# Shaping a nanobody against a DUF1885 family protein

The target is a DUF1885 family protein from Bacillales Family X. Incertae Sedis, possibly a single domain of it. The site is a surface of beta strands and neighboring loops, including the start of the chain.

Target sequence: MPKSAFVRWTPKGDETVDLATLKAALEAYREKLAKTGEQLGWDYAHYAFPYRIEEKEKDGLPYLELVGHDPVMYRRLLMTAQTVDGIGVVQITLPDDATQGDSNKANELARYLARHYQAELLLFNGRVQYFTVGKK

Starting nanobody: QVQLVESGGGLVQAGGSLRLSCAASGFTFPPFNTYWYRQAPGKEREWVAAINLLVDSKEYADSVKGRFTISRDNAKNTVYLQMNSLKPEDTAVYYCYVEAARRYWGQGTQVTVSA

Predicted complex (target, then binder):
Amino acid sequence: MPKSAFVRWTPKGDETVDLATLKAALEAYREKLAKTGEQLGWDYAHYAFPYRIEEKEKDGLPYLELVGHDPVMYRRLLMTAQTVDGIGVVQITLPDDATQGDSNKANELARYLARHYQAELLLFNGRVQYFTVGKK
Amino acid sequence: QVQLVESGGGLVQAGGSLRLSCAASGFTFPPFNTYWYRQAPGKEREWVAAINLLVDSKEYADSVKGRFTISRDNAKNTVYLQMNSLKPEDTAVYYCYVEAARRYWGQGTQVTVSA
Repeated sequence: MPKSAFVRWTPKGDETVDLATLKAALEAYREKLAKTGEQLGWDYAHYAFPYRIEEKEKDGLPYLELVGHDPVMYRRLLMTAQTVDGIGVVQITLPDDATQGDSNKANELARYLARHYQAELLLFNGRVQYFTVGKK
Repeated sequence: QVQLVESGGGLVQAGGSLRLSCAASGFTFPPFNTYWYRQAPGKEREWVAAINLLVDSKEYADSVKGRFTISRDNAKNTVYLQMNSLKPEDTAVYYCYVEAARRYWGQGTQVTVSA
């Protein structure tokens, strides 16, 4: 059974929870990694964020597929975003063909997104972490 | 509000069949993973089957493999559990379960299999 992690938060008033805003959050992370690469003098972002982001749909369900540049090391992982009961939810799924590299990056991205949204993170192993710093 | 409503339980003789339904409401999109669990009297709740929409993955507990089939109708936002070749040990309350904004459980449907 493919494993999933969940990033869950209460959206701010007019905050939009959809694939476009999720993709923008991931691209912001890639840009942060690119800034690190400029300071180090090499293309760090290419290796530290080893995916291209594709928007896809299956049976009416829109999702992002992060497709590995090198499928031996990084094959793919899946993400969705929606609001359920007034709670923003990003679900990150490792499909059955995911590599160990995909698993490591999915955990890294899950924590980044949880910080980004100041959210509760339900990890792939069922543990919960809180990134609600400064929330009242 | 999210609601999960199971139906289709009942009394059936051993060797018979039942189809359970789990109708979900309150989601904009169906959640990736939907699970069936069951709980016999005096026993712990146990996992029975799971389905994932994106990767067409279906999994079953060893005790039900080959007899039970999980499926989904996206238009009705409903997950099914087709139970064939039922045995008395399949007697339990069957629950559907979804992980999303929180853990959502249905209220359950009773399946009773007589010898």

All structures and binding effects here are inferred by computation, not observed. Residues are numbered sequentially along each chain, not by an antibody scheme. Mutations are always in the binder, and each variant is made from the best design so far.

## 1. Positions 29 and 33

Phenylalanine 29 to isoleucine and asparagine 33 to alanine alter CDR1 residues that only graze the target's Leu61 and Pro2, respectively. Where does this variant land relative to the starting design?

Far above it in predicted binding, and both mutations are kept. Ile29 has no stable contact, and Ala33 just brushes the target's Met1. An unfavorable approach between binder Glu59 and target Asp96 disappears. Smaller side chains may help the loop settle, but neither mutation can be credited alone.

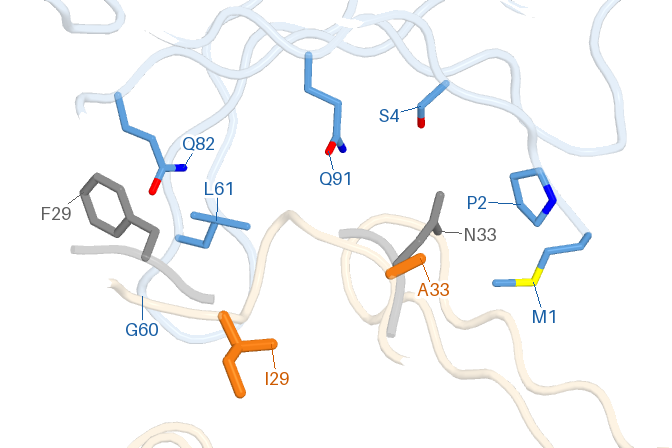
Phenylalanine 29 to isoleucine and asparagine 33 to alanine near target Met1, Pro2 and Leu61, with old side chains gray, new ones orange and target residues blue. The close-ups each come from a single predicted structure, whose polar contacts are dashed; the text goes by what most predictions agree on, which may be fewer bonds.

## 2. Position 57

Ser57 in CDR2 rests against the target's Pro2. Would the binder bind better or worse after serine 57 to tyrosine?

Much worse, the prediction says. The ring reaches the target's Met1, Pro2 and Asp96, so the added contacts do not explain the drop.

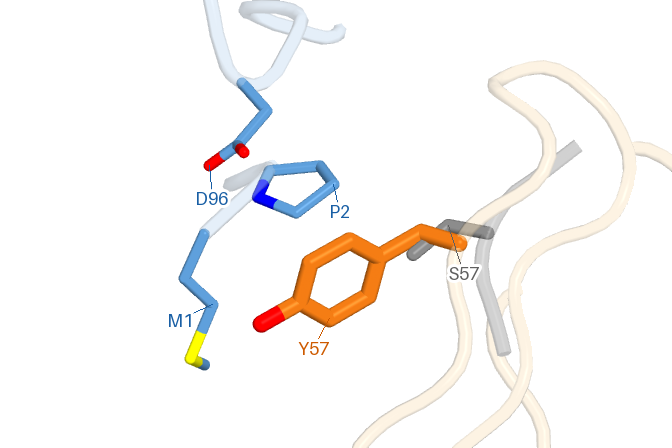
Serine 57 to tyrosine beside target Met1, Pro2 and Asp96.

## 3. Positions 51 and 99

Ile51 in CDR2 skims the target's Met1, while Glu99 in CDR3 lies against its Phe6 and forms a salt bridge with its Arg8. How would you describe the impact of isoleucine 51 to threonine plus glutamate 99 to tyrosine?

Most likely very negative: the model cannot place this binder with confidence. Tyrosine cannot form the salt bridge, and threonine may weaken the nanobody's own packing. Either could be responsible.

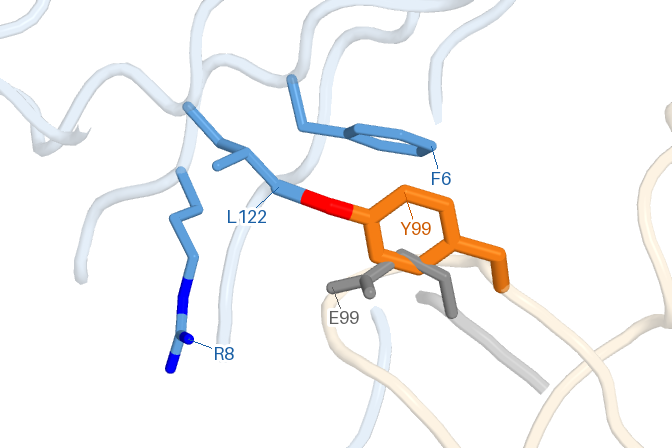
Glutamate 99 to tyrosine, with target Phe6, Arg8 and Leu122.

## 4. Position 54

Leu54 in CDR2 sits against the target's Tyr63 and Leu78. If we swap in leucine 54 to alanine, does the binder hold on any differently?

Yes, its predicted hold weakens. Alanine still meets Tyr63 but no longer reaches Leu78. Hydrogen bonds gained elsewhere apparently do not repay the lost hydrophobic packing.

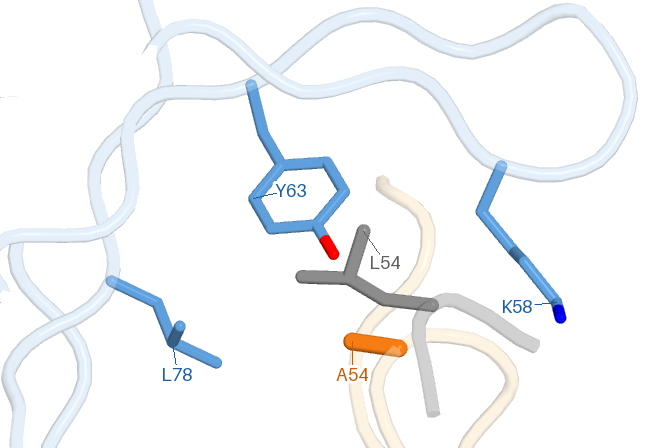
Leucine 54 to alanine near target Lys58, Tyr63 and Leu78, with the old binder overlaid on the new pose.

## 5. Positions 56 and 57

Binder Asp56 forms a salt bridge with the target's Lys58, and Ser57 touches its Pro2. Where does aspartate 56 to arginine with serine 57 to glycine land?

Far below the best design so far in predicted binding. Neither new residue keeps a stable contact. Reversing the charge beside a lysine is a plausible cause, though glycine may also loosen the loop.

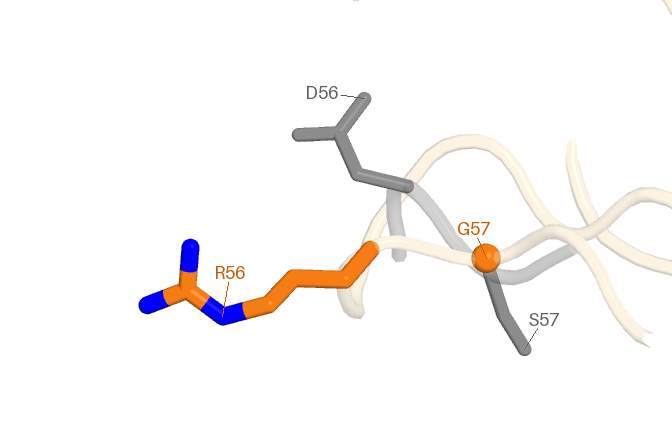
Aspartate 56 to arginine and serine 57 to glycine, with the old binder overlaid on the new pose and no target residue near enough to draw.

## 6. Position 50

Ala50 in CDR2 contacts the target's Met1. Would binding be better or worse after alanine 50 to isoleucine?

Better, as modelled, and the mutation is carried forward. Ile50 also meets Met1, and binder Leu54 now reaches the target's Thr80. The larger hydrophobic side chain may fill space by the methionine or adjust how CDR2 sits.

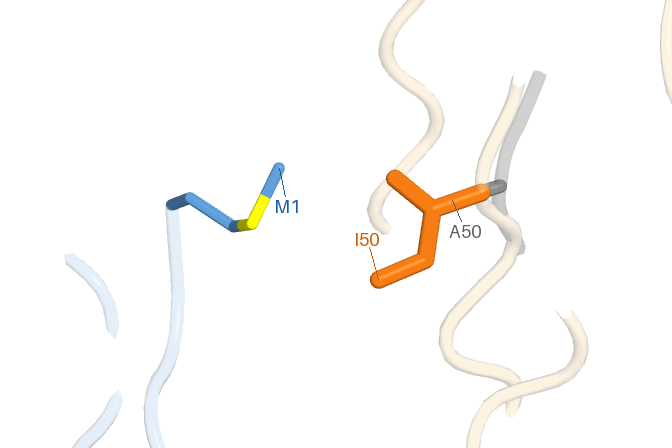
Alanine 50 to isoleucine beside target Met1.

## 7. Position 57

With Ile50 in place, binder Ser57 still touches the target's Pro2. What impact does serine 57 to tyrosine have now?

Most likely a negligible one, and serine stays. The ring again meets the target's Met1, Pro2 and Asp96. Binder Val55 gains packing on target Leu78 and Pro95, while Ile50 and Glu59 leave Met1 and the binder's Arg72 loses its salt bridge to target Asp59. The contrast with variant 2 suggests that this mutation's effect depends on its surroundings.

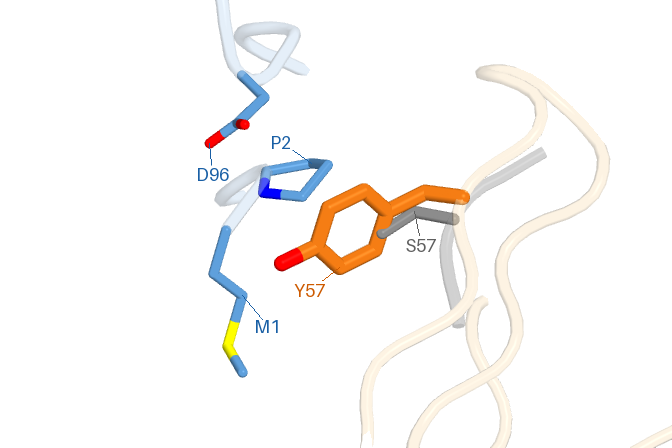
Serine 57 to tyrosine among target Met1, Pro2 and Asp96.

## 8. Positions 59 and 104

Glu59 in CDR2 lies against the target's Met1, and Tyr104 in CDR3 grazes its Val84 and Asp85. Do glutamate 59 to serine and tyrosine 104 to tryptophan change the binder's hold?

Yes, it is predicted to loosen greatly. Trp104 packs against Val84, but Ser59 hardly reaches Met1. Binder Phe32 also leaves the target's Val89, and the salt bridge from Glu99 to target Arg8 breaks. These losses may explain the result, though either mutation could cause them.

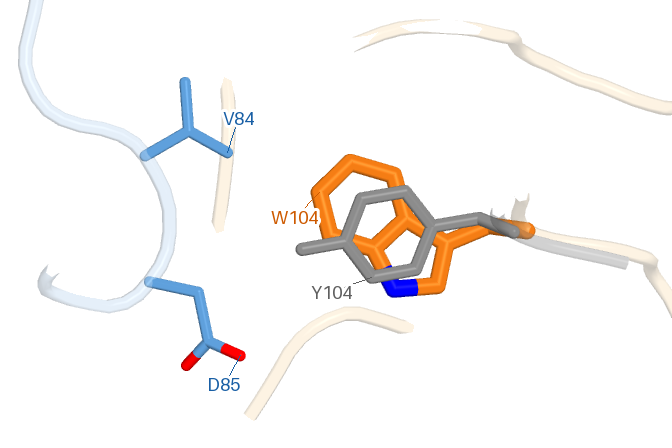
Tyrosine 104 to tryptophan beside target Val84 and Asp85.

## 9. Position 53

Leu53 in CDR2 makes only glancing contact with the target's Lys58. Where does the leucine 53 to tyrosine variant land?

Above the best design so far in predicted binding, so it takes over. Tyr53 packs against the target's Lys58 and Leu61 and hydrogen-bonds to Asp59 and the Lys58 backbone. A ring with a polar tip seems to suit this mixed surface, outweighing losses such as the salt bridge from binder Arg72 to target Asp59.

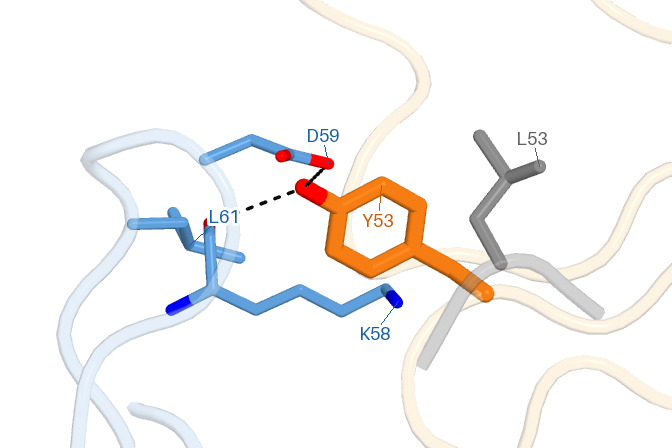
Leucine 53 to tyrosine, with target Lys58, Asp59 and Leu61.

## 10. Positions 57 and 100

Binder Ser57 touches the target's Pro2, and the backbone of Ala100 in CDR3 hydrogen-bonds to its Arg8. Would binding be better or worse after serine 57 to tyrosine with alanine 100 to asparagine?

Worse, according to the model. Tyr57 makes the same contacts as before, and Asn100 keeps the backbone bond while adding the target's Val84. However, binder Phe32 leaves target Val89 and Asn52 leaves Pro2, among other shifts. Tyr57 has already given mixed results, so the asparagine cannot be singled out.

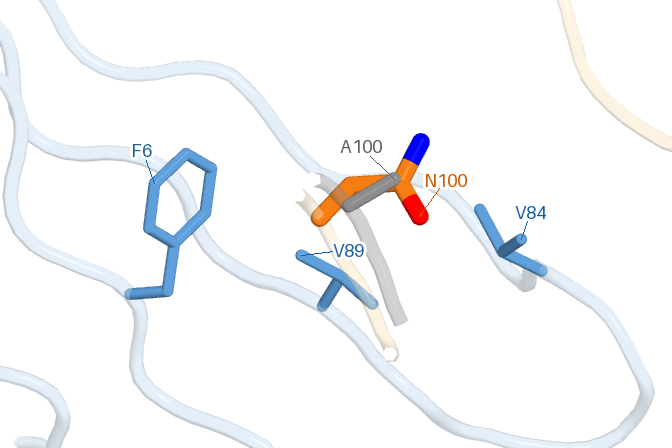
Alanine 100 to asparagine near target Phe6, Val84 and Val89.

## 11. Position 53

Binder Tyr53 packs against the target's Lys58 and Leu61 and hydrogen-bonds to Lys58 and Asp59. How would you describe the impact of tyrosine 53 to arginine?

Strongly negative, most likely. Arginine only brushes those residues, and binder Pro31 loses its packing on target Leu61, Thr80 and Gln82. Losing the ring and placing a positive charge near Lys58 probably both hurt.

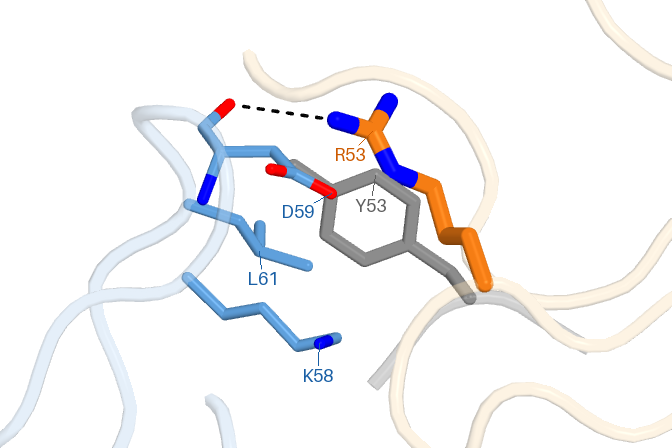
Tyrosine 53 to arginine, with target Lys58, Asp59 and Leu61.

## 12. Position 27

Phe27 in CDR1 rests on the target's Val84. If we swap in phenylalanine 27 to tyrosine, does the binder hold on any differently?

Yes, its modelled hold is far weaker. Tyr27 keeps no stable contact, and new hydrogen bonds elsewhere to the target's Asp85 do not rescue the variant. The hydroxyl may be hard to accommodate in this hydrophobic spot.

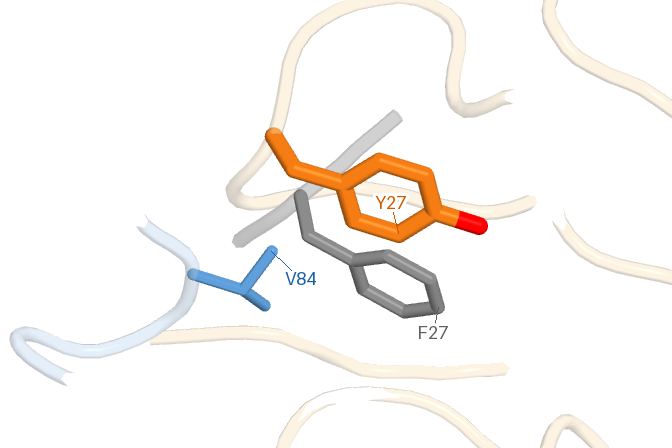
Phenylalanine 27 to tyrosine near target Val84.

## 13. Position 52

Asn52 in CDR2 contacts the target's Pro2. Where does the asparagine 52 to histidine variant land?

On par with the best design so far, by prediction, so asparagine stays. Histidine also meets Pro2, suggesting that either side chain serves. A new salt bridge from binder Arg102 to target Asp85 brings no evident benefit.

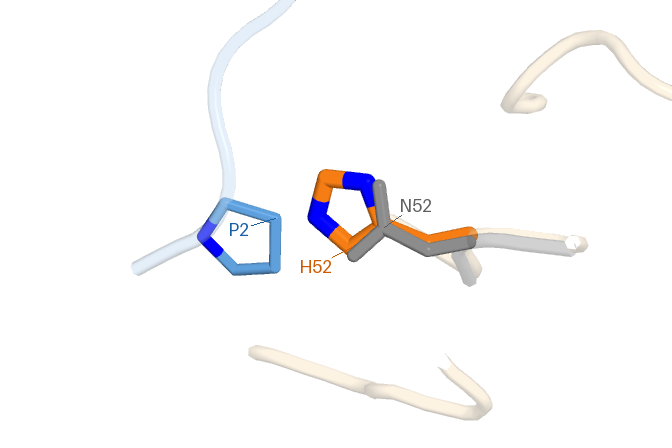
Asparagine 52 to histidine beside target Pro2.

## 14. Position 32

Phe32 in CDR1 packs against the target's Phe6, Gln82, Val84 and Val89. Would binding be better or worse after phenylalanine 32 to tyrosine?

Neither: it is expected to be similar, and phenylalanine is retained. Tyr32 keeps the hydrophobic contacts, reaches the target's Gln91 and hydrogen-bonds to Gln82. Unlike at position 27, the tyrosine finds a polar partner, which may offset the cost of burying a hydroxyl.

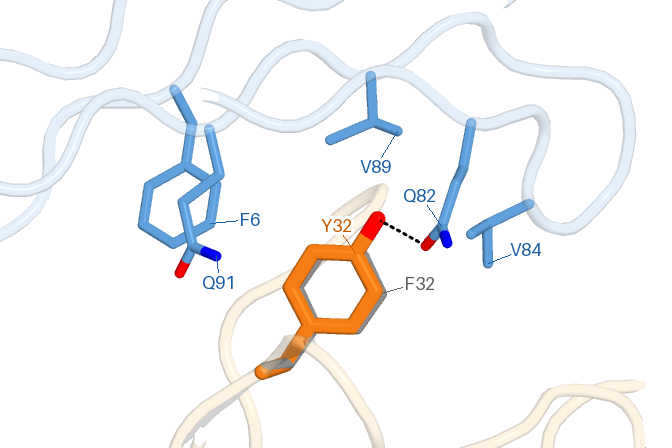
Phenylalanine 32 to tyrosine among target Phe6, Gln82, Val84, Val89 and Gln91.

## 15. Position 101

Ala101 in CDR3 nestles against the target's Val84 and Ile87. What is the impact of alanine 101 to glycine?

Negative, most likely. Gly101 forms a backbone hydrogen bond to the target's Arg8, but the packing is gone, and binder Glu99 and Ala100 lose their bonds to that arginine. The methyl group probably both fills space and steadies the loop.

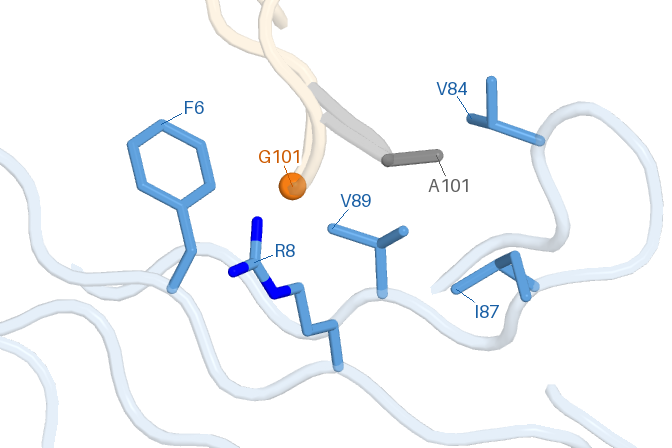
Alanine 101 to glycine near target Arg8, Val84 and Ile87.

## 16. Position 54

Binder Leu54 lies against the target's Tyr63 and Leu78. Does leucine 54 to phenylalanine change the binder's hold?

Yes, it is computed to weaken. The ring keeps those contacts and adds the target's Lys58, Thr80 and Thr93, but binder Phe32 leaves target Val89, Pro31 leaves Gln82 and Asn52 leaves Pro2. Since alanine also fared worse, leucine's intermediate size seems the best fit.

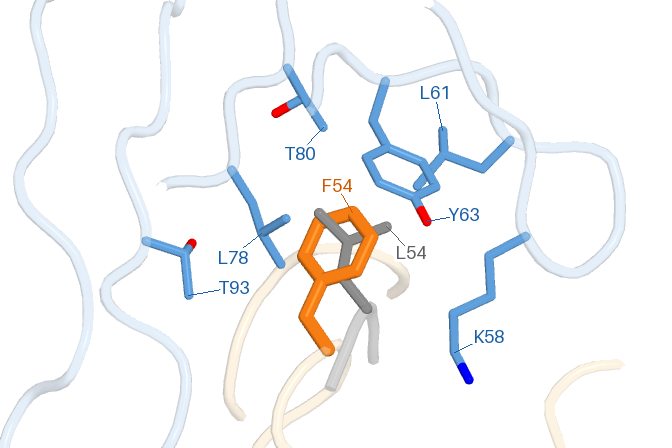
Leucine 54 to phenylalanine among target Lys58, Tyr63, Leu78, Thr80 and Thr93.

## 17. Position 99

Binder Glu99 packs against the target's Phe6 and Leu122 and forms a salt bridge with Arg8. Where does the glutamate 99 to aspartate variant land?

Below the best design so far in predicted binding. Aspartate keeps the salt bridge and Phe6 but loses Leu122, so length appears to matter even when charge is preserved.

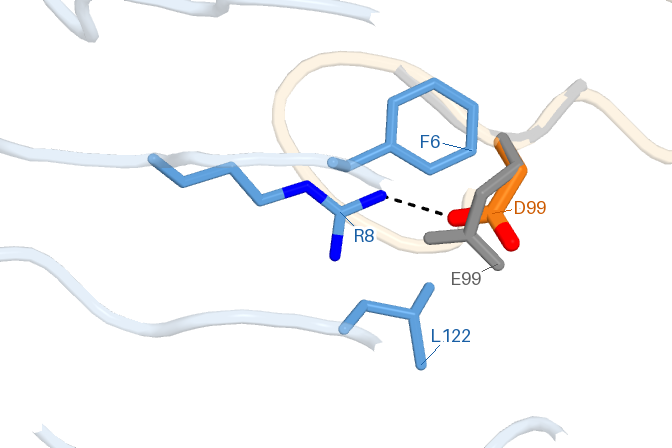
Glutamate 99 to aspartate, with target Phe6, Arg8 and Leu122.

## What this target wants from a binder

The best design overall is variant 9, which combines Ile29, Ala33, Ile50 and Tyr53. It has a confidently modelled interface and is predicted to bind far better than the starting nanobody.

Final sequence: QVQLVESGGGLVQAGGSLRLSCAASGFTIPPFATYWYRQAPGKEREWVAIINYLVDSKEYADSVKGRFTISRDNAKNTVYLQMNSLKPEDTAVYYCYVEAARRYWGQGTQVTVSA

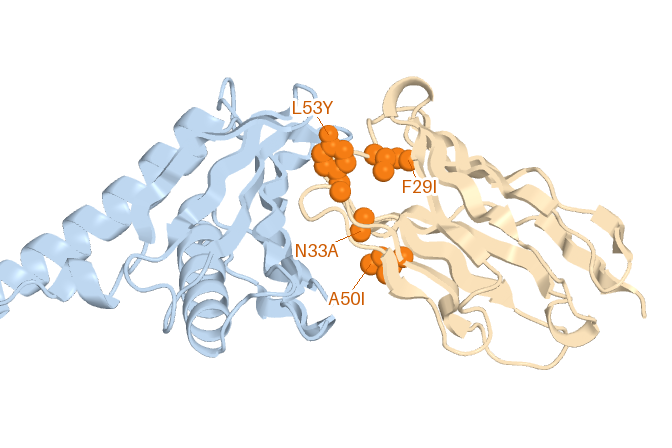
The whole final complex, with the target pale blue, the binder pale orange and side chains that differ from the start as orange spheres.

The predictions favor hydrophobic cover around the target's Val84: phenylalanine at binder position 27, phenylalanine or tyrosine at 32, and alanine over glycine at 101. At 99 they favor glutamate, which pairs with target Arg8 while reaching Phe6 and Leu122.

In CDR2, they favor tyrosine at 53 for the target's Lys58, Asp59 and Leu61, and leucine at 54 for its Tyr63 and Leu78. Isoleucine is preferred to alanine at 50, although its Met1 contact comes and goes, while 52 accepts asparagine or histidine. The support for Ile29, Ala33 and an acidic residue at 56 comes only from paired mutations.

The predictions argue against arginine near the target's Lys58, a hydroxyl on the ring at binder position 27, and shortening 54, 99 or 101. Extra bulk at 54 or 57 adds contacts without improving predicted binding.